The target was the effector binding domain of a bacterial transcription activator from Streptomonospora.

Target sequence: MTSGPKHEVRAEQPYVAIPTKVTPREWGKAAALVTEVQDWLGAKCLSPAGPPFFRYWVIGGGDREHIMEVGAPVNGVPVGDGRVVPGTLPGGDYVTLVHKGDPERIDGAHEVLQDWAAGQGLAWIHRGTGANEVWGGRFEFYLSDPVRARKDACEVEIAYLVRNADTCAG

Starting minibinder: MSIEELAREINEAYEEIEAPGGPGLSNAETLYMIFEDLYEEYLAAPEEFDEEEVREIFEFILEELREILRRQ

Here is the predicted structure of the unmutated complex.
Amino acid sequence: MTSGPKHEVRAEQPYVAIPTKVTPREWGKAAALVTEVQDWLGAKCLSPAGPPFFRYWVIGGGDREHIMEVGAPVNGVPVGDGRVVPGTLPGGDYVTLVHKGDPERIDGAHEVLQDWAAGQGLAWIHRGTGANEVWGGRFEFYLSDPVRARKDACEVEIAYLVRNADTCAG
Amino acid sequence: MSIEELAREINEAYEEIEAPGGPGLSNAETLYMIFEDLYEEYLAAPEEFDEEEVREIFEFILEELREILRRQ
Repeated sequence: MTSGPKHEVRAEQPYVAIPTKVTPREWGKAAALVTEVQDWLGAKCLSPAGPPFFRYWVIGGGDREHIMEVGAPVNGVPVGDGRVVPGTLPGGDYVTLVHKGDPERIDGAHEVLQDWAAGQGLAWIHRGTGANEVWGGRFEFYLSDPVRARKDACEVEIAYLVRNADTCAG
Repeated sequence: MSIEELAREINEAYEEIEAPGGPGLSNAETLYMIFEDLYEEYLAAPEEFDEEEVREIFEFILEELREILRRQ
């Protein structure tokens, strides 16, 4: 790991994505959707504006599915088609950490980032708690191709939309 | 608002977003997926849920859909 956690401001960024529900064991199904989104953009003669990503809205576990989007940022949003839909990465404060290694072992990096954010007086933006918690911005940006890269060479940037911990969520 | 009233309002807002000439950039599809999944589970076993938490989440979803409708 060449970098530790960071706190930075990011601009709002349009994207296209496929909304999906997969369990943690079905990571490969979500990873295959990266190719589908890239092919969809290619069929429209468009290039992504940055790395493909998973956006987790609700975190699953065991047999419970994540509710998530698999997407790619864009500079101009094409008309969606019911399967590929438009979306927006929220602008604001983010904490980030780059995970190197097997993408399926990323939970430890999430824990490190969450603990670090708490130590900085920052909390992720969310509604609800526990199994029904809805995240305001929880992302994994795939900096290397998750299908083609060697597992020990995969790089994934974890990013959470955050605020000062004293702020009421809503 | 009751959970049932919030659900009705969410459905109405989502239908308006999908109408021809609706707003552009939006996360409406995913917000609606979250709503549908939680509401179906709630209706199947309401006693297993904290109703205030469900209400909080539905209020958030409705607020987000209404903000999408307000954008120019």

All structures and outcomes here were predicted rather than measured, and real binding may differ.

## Variant 1

Thr30Ala + Ile34Val + Phe60Trp strengthened the modelled interaction and became the working design. On the binder's second helix, Ala30 stayed against target Trp57 and Glu69 but gave up threonine's hydrogen bond to Glu69. Val34 left Trp57 while keeping the target's hydrophobic Val58, Ile67 and Val134. On the third helix, the larger Trp60 reached target Val134 as well as Arg127. No single replacement could be credited.

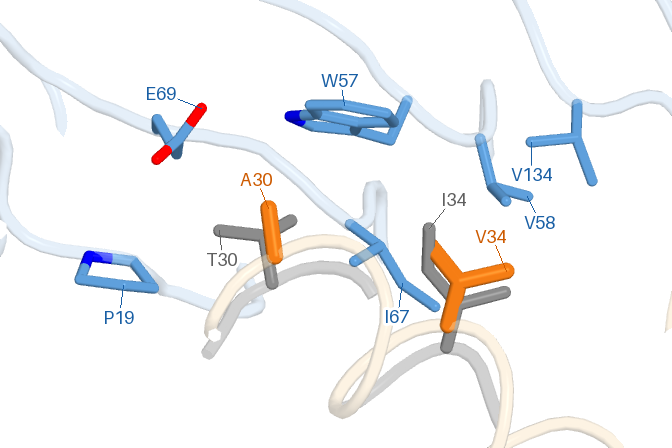
Ile34Val and Thr30Ala near target Trp57, Val58, Ile67 and Glu69, with old side chains gray, new ones orange and target residues blue. Only one of the repeated predictions is pictured each time, with dashes for its possible hydrogen bonds; the text counts only contacts that most of the models share.

## Variant 2

With Ser26Tyr + Ala30Phe + Phe49Tyr, the modelled interaction became much weaker. The binder could no longer be placed reliably, so its new contacts were unknown. Plausibly, a ring did not fit where Ala30 had met target Trp57 and Glu69.

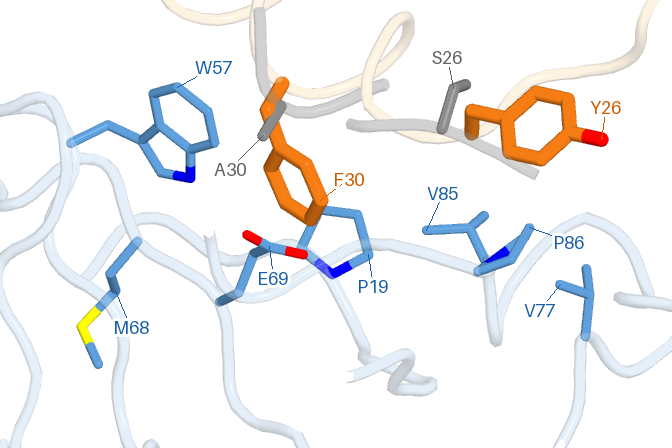
Ala30Phe and Ser26Tyr with target Trp57, Glu69, Val85 and Pro86.

## Variant 3

Glu53Leu weakened the modelled interaction. From the third helix, the glutamate had touched Gly128 and hydrogen-bonded to Thr129 and Asn132 in a target loop. Leucine, whose side chain cannot form such bonds, only grazed the loop, suggesting that this site favored a polar partner.

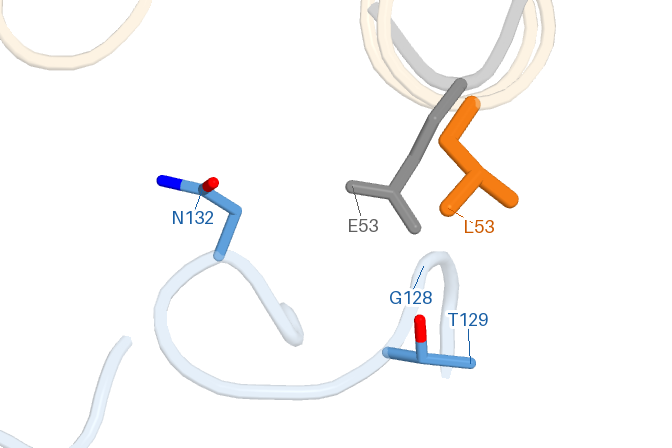
Glu53Leu beside target Gly128, Thr129 and Asn132.

## Variant 4

Ala30Tyr + Val34Met made the predicted interaction far weaker. No dependable binding arrangement emerged. Both replacements enlarged side chains that had rested directly on the target's strands, so crowding was a likely cause.

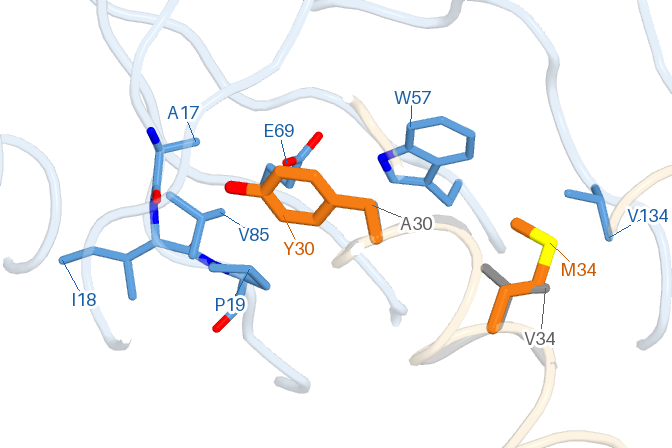
Val34Met and Ala30Tyr laid onto the earlier design's pose, near target Trp57, Glu69 and Val134.

## Variant 5

After Glu15Arg + Pro23Ala, the modelled interaction was essentially unchanged, and the pair was not kept. Neither position 15, in the first helix, nor position 23, in the following loop, held a steady target contact before or after.

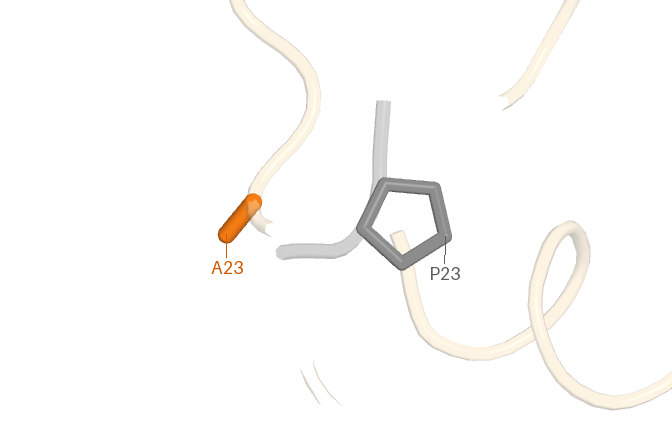
Pro23Ala, with no target residue close enough to draw.

## Variant 6

The modelled interaction weakened sharply with Val34Asn + Trp60Phe + Arg71Gln. Asn34 kept target Val58 and Ile67 but lost Val134, and binder Glu53 lost its hydrogen bond to target Asn132. Phe60 retained tryptophan's partners, and position 71 had no steady contact either way. Placing a polar amide on a hydrophobic patch was the likeliest cost, though it was not tested alone.

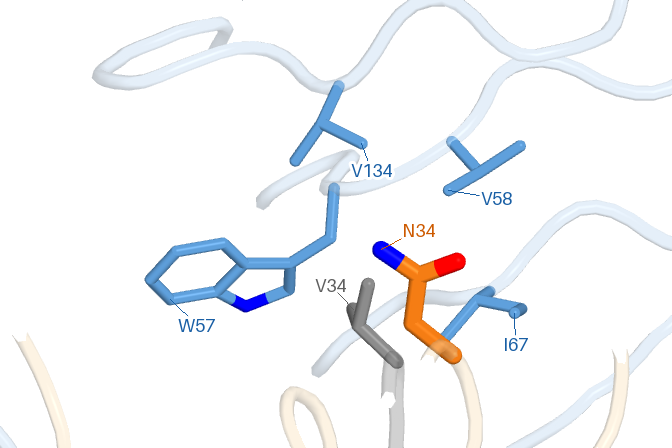
Val34Asn among target Trp57, Val58, Ile67 and Val134.

## Variant 7

Asp37Ala + Glu53Asn + Ile57Met gave a weaker modelled interaction. Ala37 removed a salt bridge from the second helix to target Lys21, and Met57 lost target Gly128. Asn53, although polar, did not reproduce the hydrogen bonds to the target loop, hinting that glutamate's reach or charge mattered.

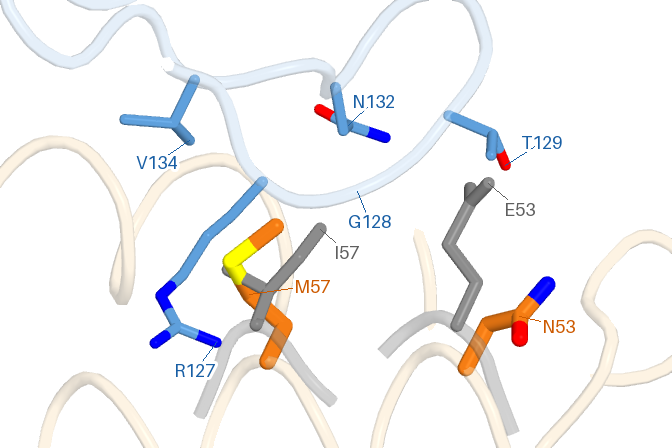
Ile57Met and Glu53Asn near target Arg127, Gly128, Thr129 and Asn132.

## Variant 8

With Glu12Arg + Pro23Ala, the modelled interaction grew stronger, and both entered the working design. Neither position steadily touched the target, but binder Ser26 gained contact with target Val85, a hydrogen bond to Glu69 and a backbone hydrogen bond with Pro86. The effect appeared indirect. Because Pro23Ala had brought no gain alongside Glu15Arg, it could not be given sole credit.

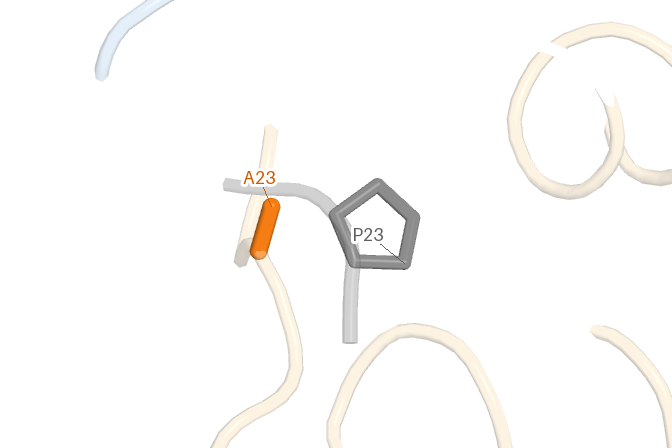
Pro23Ala, with no target residue within drawing range.

## Variant 9

Ser26Val + Leu31Phe + Asp37Glu left the predicted interaction weaker. Phe31 still met target Trp57, and Glu37 preserved the salt bridge to target Lys21. The clearest loss was at position 26: valine had no hydroxyl to offer target Glu69, and the backbone bond with target Pro86 also disappeared.

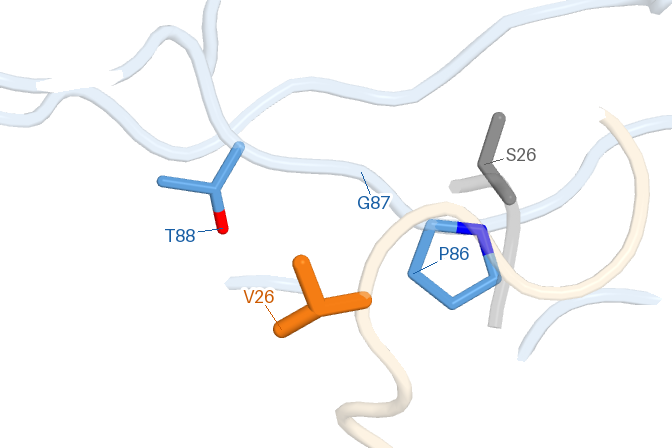
Ser26Val near target Pro86, Gly87 and Thr88, with the old binder laid onto the new pose.

## Variant 10

Glu29Tyr + Ala30Arg greatly weakened the modelled interaction. Tyr29 remained against target Pro19, while Arg30 gained a salt bridge to target Glu69 and a hydrogen bond to the Pro86 backbone. However, binder Ser26 lost its bonds to those same residues, and binder Asn27 lost a backbone bond to Glu69. The arginine may have displaced more than it contributed.

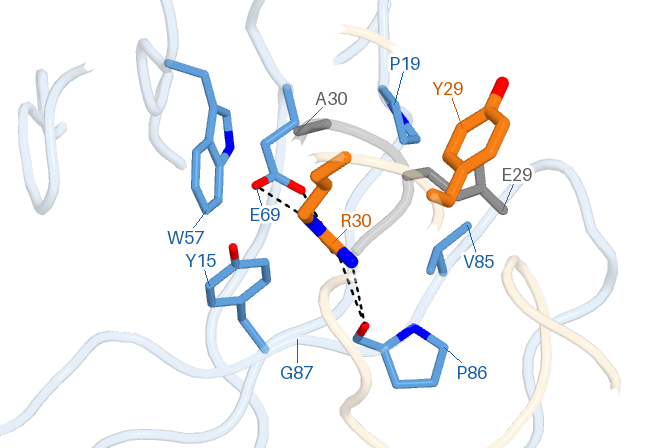
Ala30Arg and Glu29Tyr with target Pro19, Trp57, Glu69 and Pro86.

## Variant 11

The modelled interaction was weaker with Asp37His + Phe49Lys. His37 exchanged the salt bridge to target Lys21 for contact with target Ile67 and a hydrogen bond to Arg64. Lys49, in a binder loop, hydrogen-bonded to target Asn132, which phenylalanine had only brushed. These additions apparently did not make up for the lost charge pair.

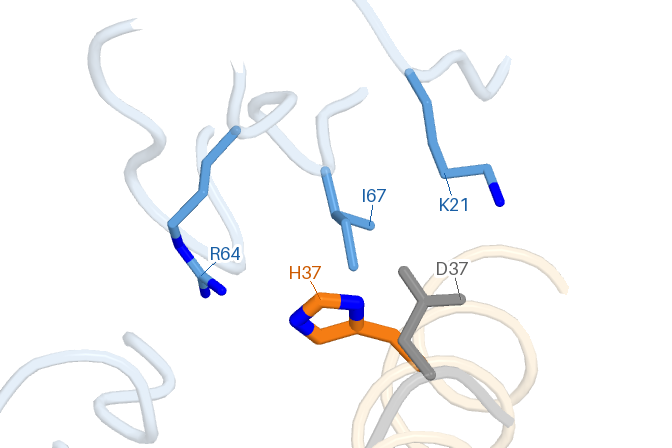
Asp37His beside target Lys21, Arg64 and Ile67.

## Variant 12

Glu29Ile made the modelled interaction stronger and joined the working design. Both side chains lay against target Pro19, but isoleucine probably suited that nonpolar ring better than a carboxylate did. Nearby, binder Ala23 and Leu25 gained backbone hydrogen bonds with target Gly87 and Pro86, respectively, although binder Asn27 lost its backbone bond to target Glu69.

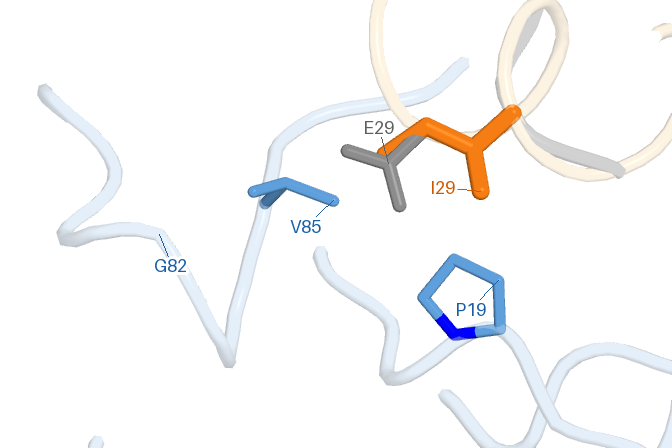
Glu29Ile near target Pro19, Gly82 and Val85.

## Variant 13

Phe49Ser made no appreciable difference to the modelled interaction and was not retained. The ring had only skimmed target Asn132, and serine made no steady contact. The backbone bond from binder Ala23 to target Gly87 vanished without evident cost.

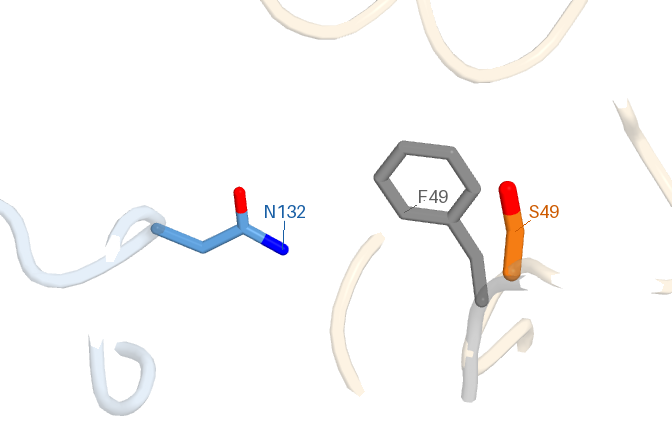
Phe49Ser with target Asn132.

## Variant 14

Leu25Phe + Ile29Ser + Phe49Trp produced a weaker predicted interaction. Phe25 lost leucine's close fit with target Val85 and its backbone bond with Pro86, while Ser29 offered target Pro19 less nonpolar surface. Trp49 settled against target Asn132, but binder Glu53 lost its bond to the target's Thr129 backbone.

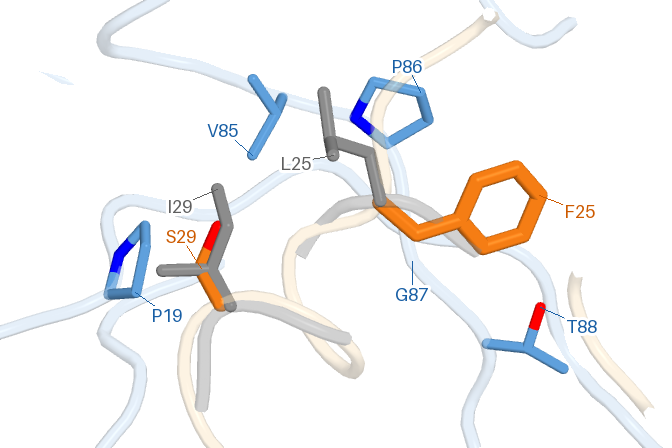
Leu25Phe and Ile29Ser near target Pro19, Val85, Pro86 and Gly87.

## Variant 15

With Asn27Glu + Ile29His, the modelled interaction weakened. Glu27 lost asparagine's hydrogen bond to target Tyr15 and brought a negative charge close to target Glu69, a probable source of repulsion. His29 still touched target Pro19, but binder Ala23 and Leu25 lost their backbone bonds to the target.

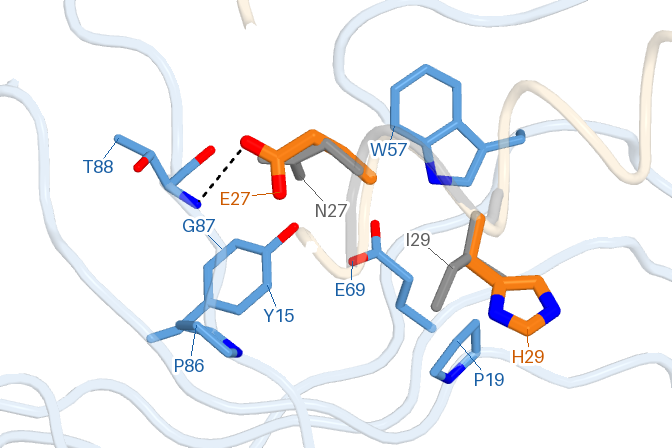
Asn27Glu and Ile29His with target Tyr15, Pro19, Trp57 and Glu69.

## The final design

Variant 12 was the best overall, with a far stronger modelled interaction than the start and a confidently predicted interface. It carried Glu12Arg + Pro23Ala + Glu29Ile + Thr30Ala + Ile34Val + Phe60Trp.

Final sequence: MSIEELAREINRAYEEIEAPGGAGLSNAIALYMVFEDLYEEYLAAPEEFDEEEVREIFEWILEELREILRRQ

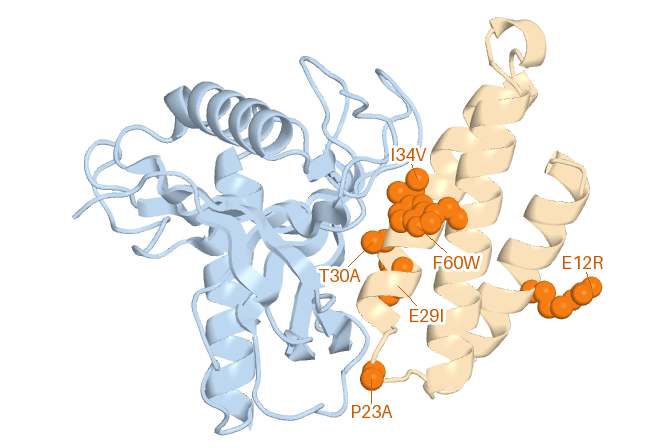
The final complex, with the target pale blue, the binder pale orange and side chains differing from the start as orange spheres.

The predictions favored a helix lying close against the target's strands with a compact nonpolar face: Ile29 on target Pro19, Ala30 and Leu31 on Trp57, Met33 across Pro19 and Ile67, and Val34 on Val58, Ile67 and Val134. At the helix's start, they favored Leu25 and Ser26 bonding through the backbone to target Pro86, with the small, neutral polar side chains of Ser26 and Asn27 serving target Glu69 and Tyr15. Acidic residues were preferred at binder position 37, opposite target Lys21, and at 53, where glutamate reached target Thr129 and Asn132. The binder's hydrophobic Ile57 and Trp60 covered target Arg127, while the ring at position 49 was dispensable.

The predictions argued against leucine at binder position 53 and, on the less direct evidence of combined replacements, against bulk at 30, a polar side chain at 34, a negative charge at 27, and removal of the hydroxyl at 26 or the acid at 37.